The site on this target, a DUF2505 family protein from Agromyces, posed a problem of mixed chemistry. A helix and neighbouring strands exposed nonpolar side chains, interspersed with and bordered by acidic and basic ones. A binder had to cover the oily surface while accommodating the charges around it.

Target sequence: MRYEVAHPGDTWSIMPAAGAGADGMWVAEQRAAYAQGPLAGLADELEAAAREALGRRREGIDTSLYFRPSTMPMTGVLHASLRVLPEGVDSEAIASASIEWMLPDDGLLGEPVVEEFETESVPHGYRVAYVTTRPDGAGATLAGISYGLVLPGMIGLVFSELAHREVVGTMQRFADPVVGSLRVVP

Starting design, a 66-residue minibinder: RKKMYEPFRNAKDKEELRELLEEYLLERFRKRFPKLDEEKLRKVVKFVTNLIIENYDWYVSRFFGR

All structures and outcomes described here were computed, and no affinity was measured. Each step made one substitution in the working design, the best binder up to that point, and was judged against it.

## Step 1: F47H

In the F47H variant, the binder's predicted hold on the target was far weaker. Phe47, in the binder's third helix, had rested against the target's Arg83, Pro86 and Ile94; with histidine, the complex could not be modelled reliably. A polar ring was probably ill suited to this largely nonpolar patch, and phenylalanine stayed.

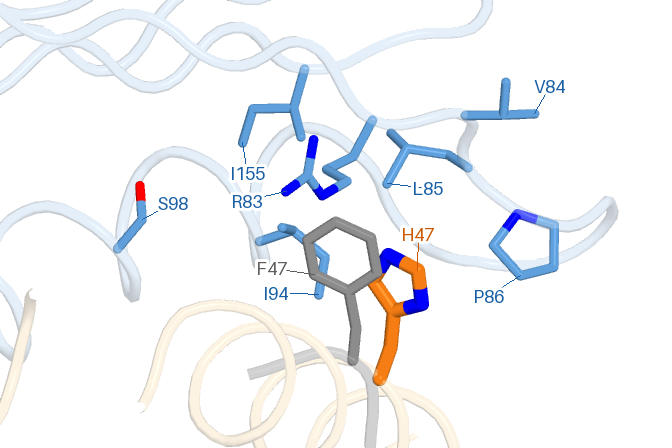
F47H (old side chain gray, new one orange) among target residues in blue, including Arg83, Pro86 and Ile94. Throughout, dashed lines are the polar contacts of just the one model drawn; the discussion ignores those that don't recur across predictions.

## Step 2: Y5K

Given Y5K, binding was predicted to rise. Tyr5, in the binder's first helix, had only grazed the target's Asp105. Lysine lay against that residue, made a backbone hydrogen bond with it and formed a salt bridge with Asp106. A positive charge plausibly suited this acidic loop, although contacts elsewhere also shifted. Y5K entered the working design.

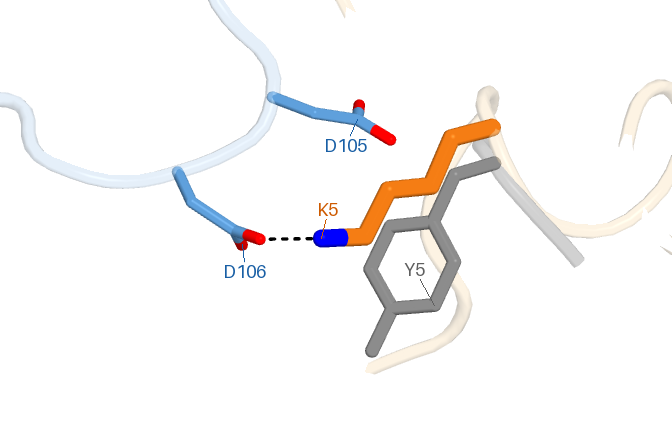
Y5K beside the target's Asp105 and Asp106.

## Step 3: E54V

The E54V mutant showed diminished binding in the prediction. Glu54, in the binder's third helix, had formed a salt bridge with the target's Arg83, whereas valine touched Gly60 instead. That small nonpolar contact apparently could not replace the charge pair, and the substitution was dropped.

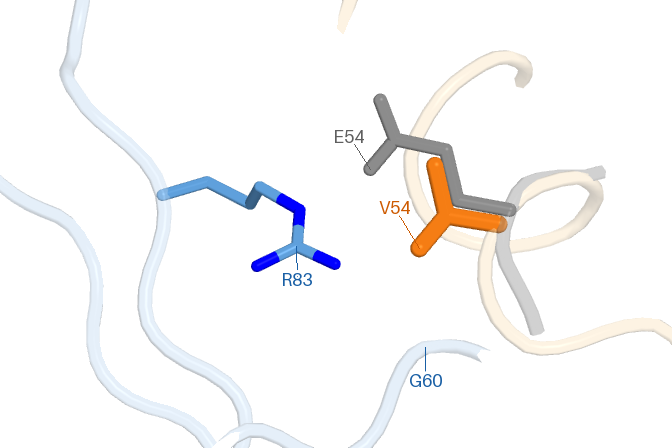
E54V with the target's Gly60 and Arg83.

## Step 4: R32G

In the R32G variant, the modelled hold on the target was weaker. From the binder's second helix, Arg32 had hydrogen-bonded to the backbone of the target's Ser96 and paired with Glu100. Glycine made no lasting contact and, being flexible, may also have loosened the helix. Arginine was retained.

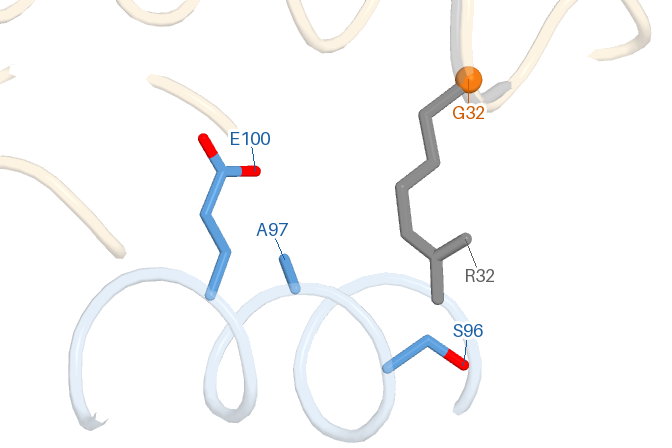
R32G near the target's Ser96, Ala97 and Glu100.

## Step 5: N55Y

With N55Y, predicted binding stayed about level. Asn55, in the binder's third helix, had touched the target's Gly60. Tyrosine kept that contact, reached Ile61 and Leu157, and hydrogen-bonded to Ser81, while the binder's Phe29 lost touch with the target's Trp101. The broader footprint brought no evident net benefit, and the substitution was not adopted.

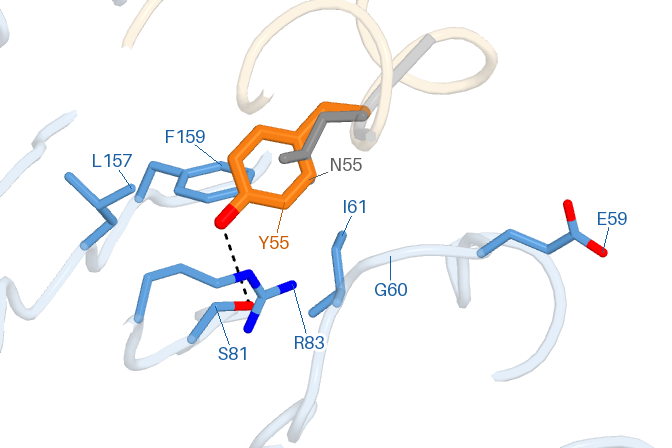
N55Y among target residues including Gly60, Ile61, Ser81 and Leu157.

## Step 6: L36N

For the L36N mutant, computed binding was diminished. Leu36, in a binder loop, had only brushed the target's Asp90 and Ala93, and asparagine gained a hydrogen bond to Asp90. An exposed hydrogen bond competes with water, so it may have been worth less than leucine's nonpolar bulk. Leucine stayed.

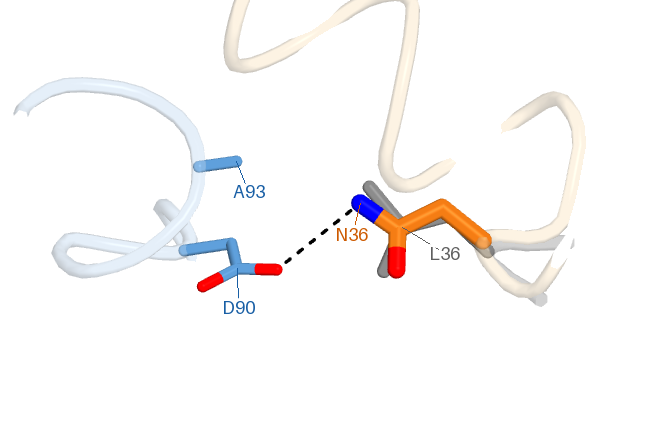
L36N beside the target's Asp90 and Ala93.

## Step 7: F29Y

The F29Y variant was predicted to hold the target more strongly. Phe29, in the binder's second helix, had lain against the target's Ala97 and Trp101, and tyrosine kept only the Ala97 contact. The added hydroxyl could form hydrogen bonds, but none to the target appeared at this step, so the contacts left the gain unexplained. F29Y joined Y5K in the working design.

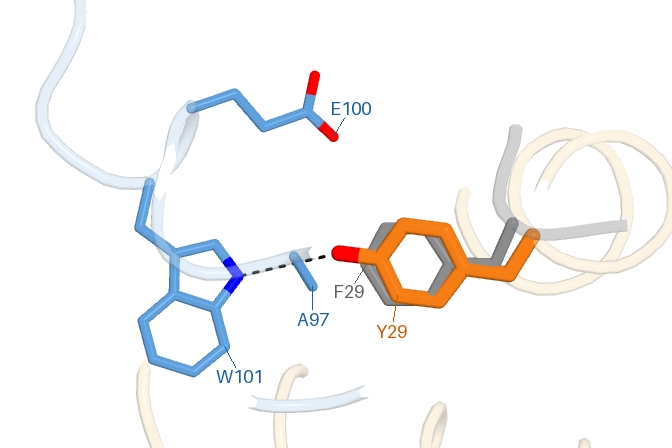
F29Y with the target's Ala97, Glu100 and Trp101.

## Step 8: K5R

Given K5R, binding was expected to remain about level. Arginine at binder position 5 kept lysine's packing and backbone hydrogen bond with the target's Asp105, while the salt bridge moved from Asp106 to Asp105. Either cation seemed able to serve the acidic loop, and lysine was kept.

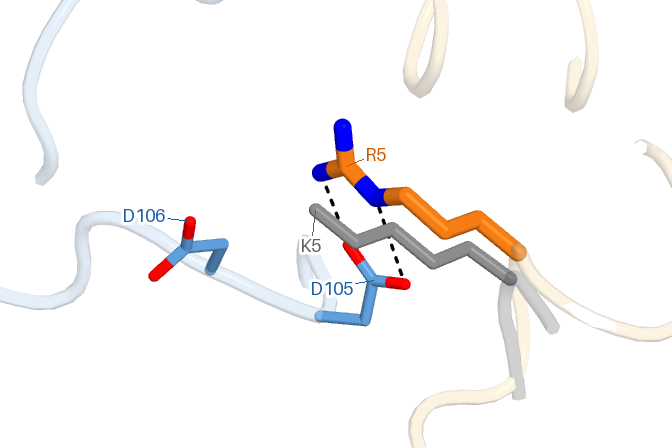
K5R beside the target's Asp105 and Asp106.

## Step 9: D57L

The D57L mutant had greatly diminished predicted binding. Asp57, in the binder's third helix, had sat near the like charge of the target's Glu59. Leucine removed that apparent repulsion, but the binder shifted position, leaving Leu57 in faint contact with the target's Trp101 and Leu157. The binder's Lys3 and Met4 also lost their hydrogen bonds to the target's Asp105. An exposed leucine may have encouraged a poorer docking arrangement, and aspartate remained.

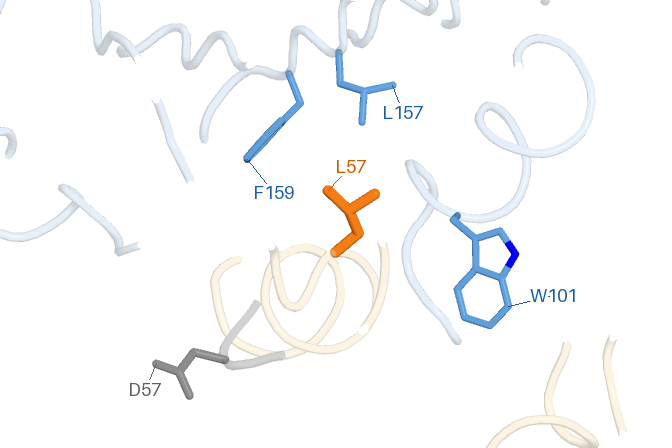
D57L near the target's Trp101, Leu157 and Phe159, with the old binder laid onto the new pose.

## Step 10: F47A

In the F47A variant, the computed hold on the target was weaker. The binder's Phe47 now spanned the target's Arg83, Leu85, Pro86, Ile94 and Ile155, whereas alanine reached only Pro86 and Val89. Together with the greater loss predicted for histidine, this suggested that the patch needed both bulk and nonpolar character. Phenylalanine was retained.

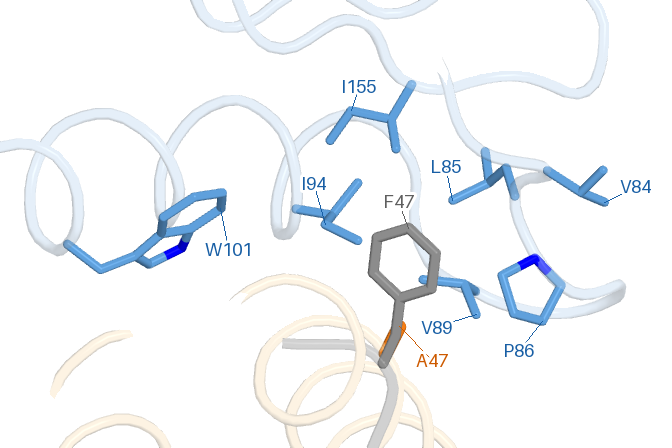
F47A among target residues including Leu85, Pro86, Val89, Ile94 and Ile155.

## Step 11: Y29L

With Y29L, predicted binding dropped sharply. Leucine touched the target's Ala97 just as tyrosine had, but elsewhere the binder's Lys3, Phe33 and Lys43 lost contacts with the target's Asp105, Ser96 and Gly88, respectively. Since phenylalanine and tyrosine had both served here, an aromatic ring may have helped to seat the binder as a whole. Tyrosine stayed.

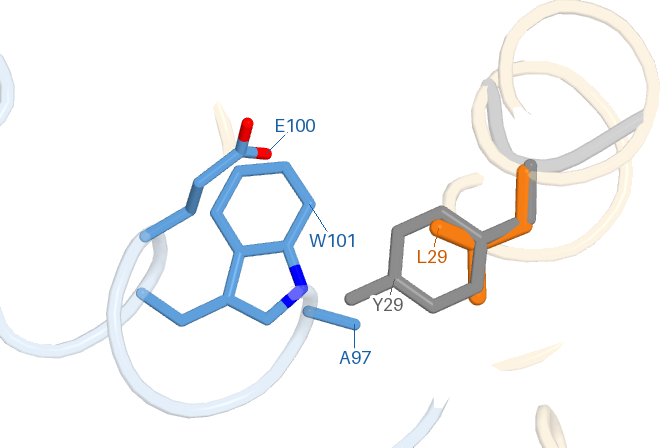
Y29L with the target's Ala97, Glu100 and Trp101.

## Step 12: L36N

The L36N mutant, now made in the design carrying Tyr29, again showed diminished binding in the model. The binder's Leu36 had rested on the target's Asp90, and asparagine replaced this packing with a hydrogen bond. The recurrence supported a preference for leucine's nonpolar bulk, and the working design was left as it was.

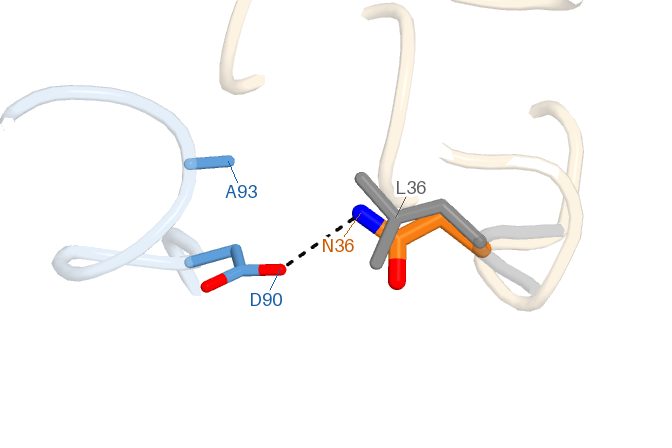
L36N in the Tyr29 design, beside the target's Asp90 and Ala93.

## Step 13: V44I

The V44I variant had a weaker predicted hold on the target. Val44, in the binder's third helix, had fitted against the target's Ala93 and Ile94. Isoleucine kept Ile94 but exchanged Ala93 for Val89, and the binder's Leu36 and Lys43 lost their target contacts. The extra carbon may have crowded a close fit, and valine was kept.

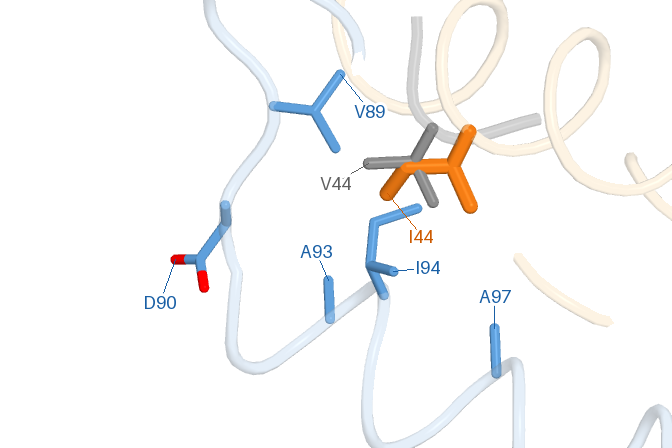
V44I among target residues including Val89, Ala93 and Ile94.

## Step 14: N55H

Given N55H, binding was predicted to rise greatly. The binder's Asn55 had by now only skirted the target's Glu59, Gly60, Ile61 and Phe159. Histidine packed against Ile61 and Phe159 and hydrogen-bonded to both Ser81 and the Gly60 backbone. Tyrosine had also reached Ile61 and Ser81, in an earlier design and without benefit, so the gain may have come from the smaller ring's fit and its additional backbone bond. N55H was carried forward.

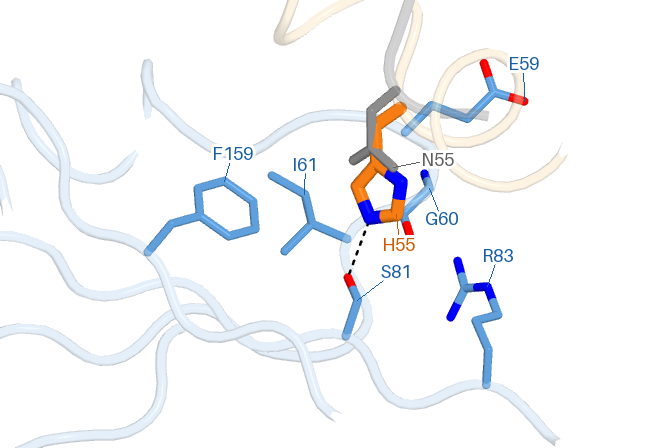
N55H among target residues including Gly60, Ile61, Ser81 and Phe159.

## Step 15: F64L

For the F64L mutant, modelled binding was diminished. Neither side chain, late in the binder's third helix, made stable contact with the target, so any effect was presumably indirect. The binder's Phe47 and Trp58 did lose contact with the target's Arg83 and Met102, respectively. Phenylalanine remained.

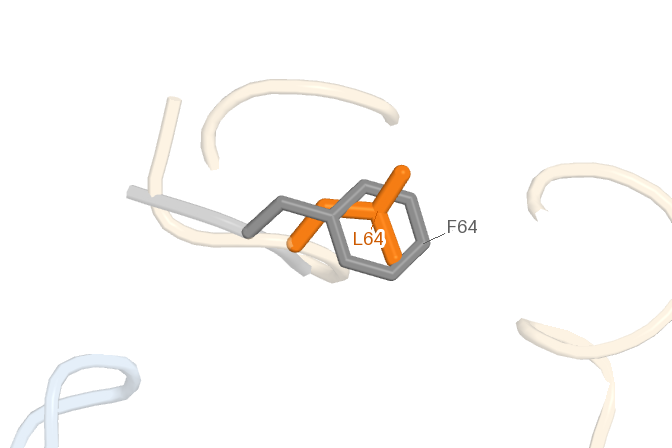
F64L, with no target residue close enough to be drawn.

## Step 16: S61D

In the S61D variant, the predicted hold on the target was essentially unchanged. Ser61, in the binder's third helix, had hydrogen-bonded to the target's Arg58, and aspartate made a salt bridge instead. The cost of stripping water from a charge may have offset the added attraction. Serine was kept.

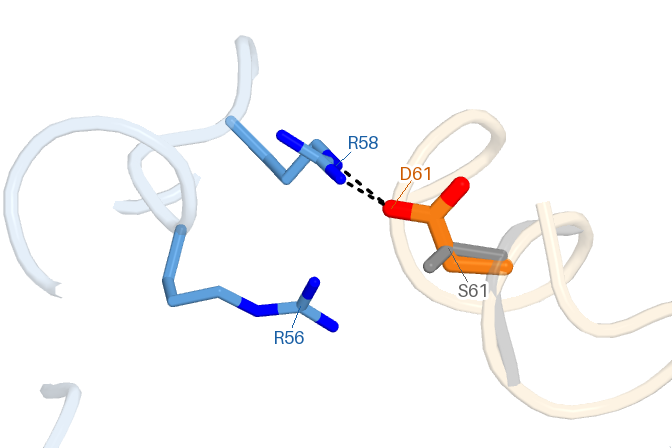
S61D near the target's Arg56 and Arg58.

## Step 17: M4L

With M4L, computed binding stayed about level. Both residues, in the binder's N-terminal loop, hydrogen-bonded to the target's Asp105 through the backbone, an interaction that probably depended little on the side chain. Methionine stayed.

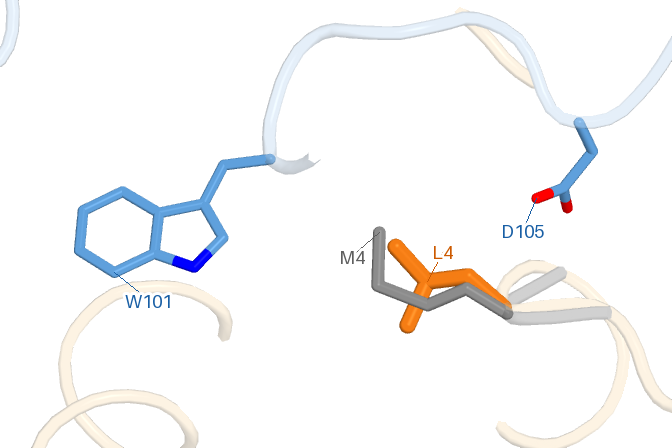
M4L with the target's Trp101 and Asp105.

## Step 18: R32K

The R32K mutant largely preserved predicted binding. Lysine at binder position 32 gave up arginine's hydrogen bonds to the target's Ser96 and its packing on Glu100, but kept the Glu100 salt bridge. Set beside the glycine result, this pointed to the charge pair as the main contribution. Arginine was retained.

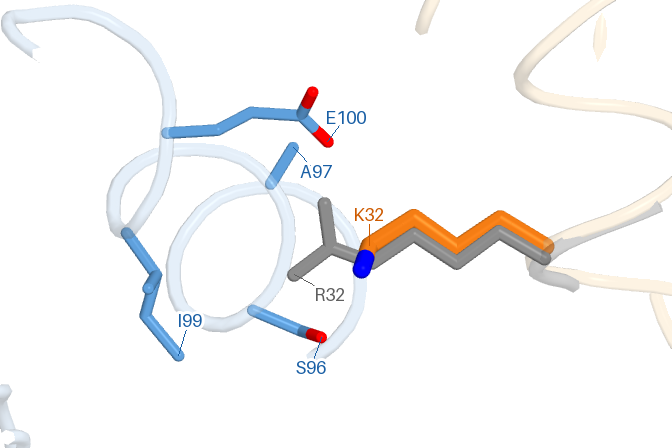
R32K near target residues including Ser96 and Glu100.

## The resulting design

The best design was Y5K/F29Y/N55H, predicted to bind far better than the starting binder, with a confidently modelled interface. In this model the binder's Tyr29 hydrogen-bonded to the target's Trp101, a possible reason for its earlier advantage over phenylalanine.

Final sequence: RKKMKEPFRNAKDKEELRELLEEYLLERYRKRFPKLDEEKLRKVVKFVTNLIIEHYDWYVSRFFGR

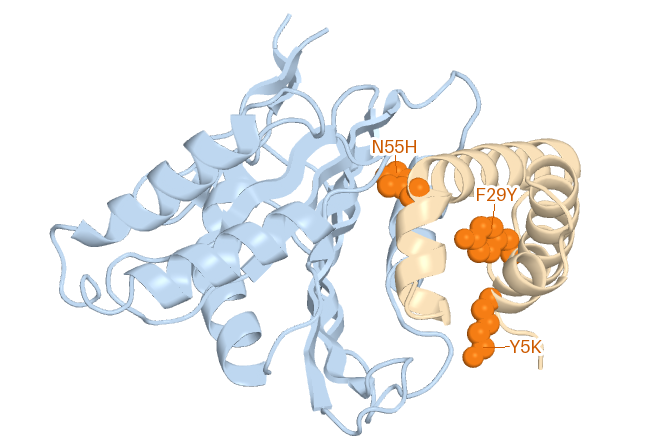
The whole final complex, with the target pale blue, the binder pale orange and the Y5K/F29Y/N55H side chains as orange spheres.

## What the predictions favored

At the nonpolar centre, the predictions favored a large hydrophobic ring at binder position 47, over the target's Pro86 and Ile94, and a compact valine at 44, against Ala93. Position 29 preferred an aromatic residue, best of all tyrosine, beside the target's Ala97 and Trp101. At 55, histidine suited the target's Gly60 backbone and Ser81 better than asparagine did.

Around this centre, they favored complementary charges: lysine or arginine at binder position 5 for the target's Asp105 and Asp106, either cation at 32 for Glu100, and glutamate at 54 for Arg83. Binder positions 4 and 61 tolerated the replacements tried.

The changes to avoid in the binder, on these predictions, were a polar or small residue at 47, leucine at 29, extra bulk at 44 and removal of the charge pairs. Leu36, Asp57 and Phe64 were also better left in place, although their direct contacts had given little sign of their value.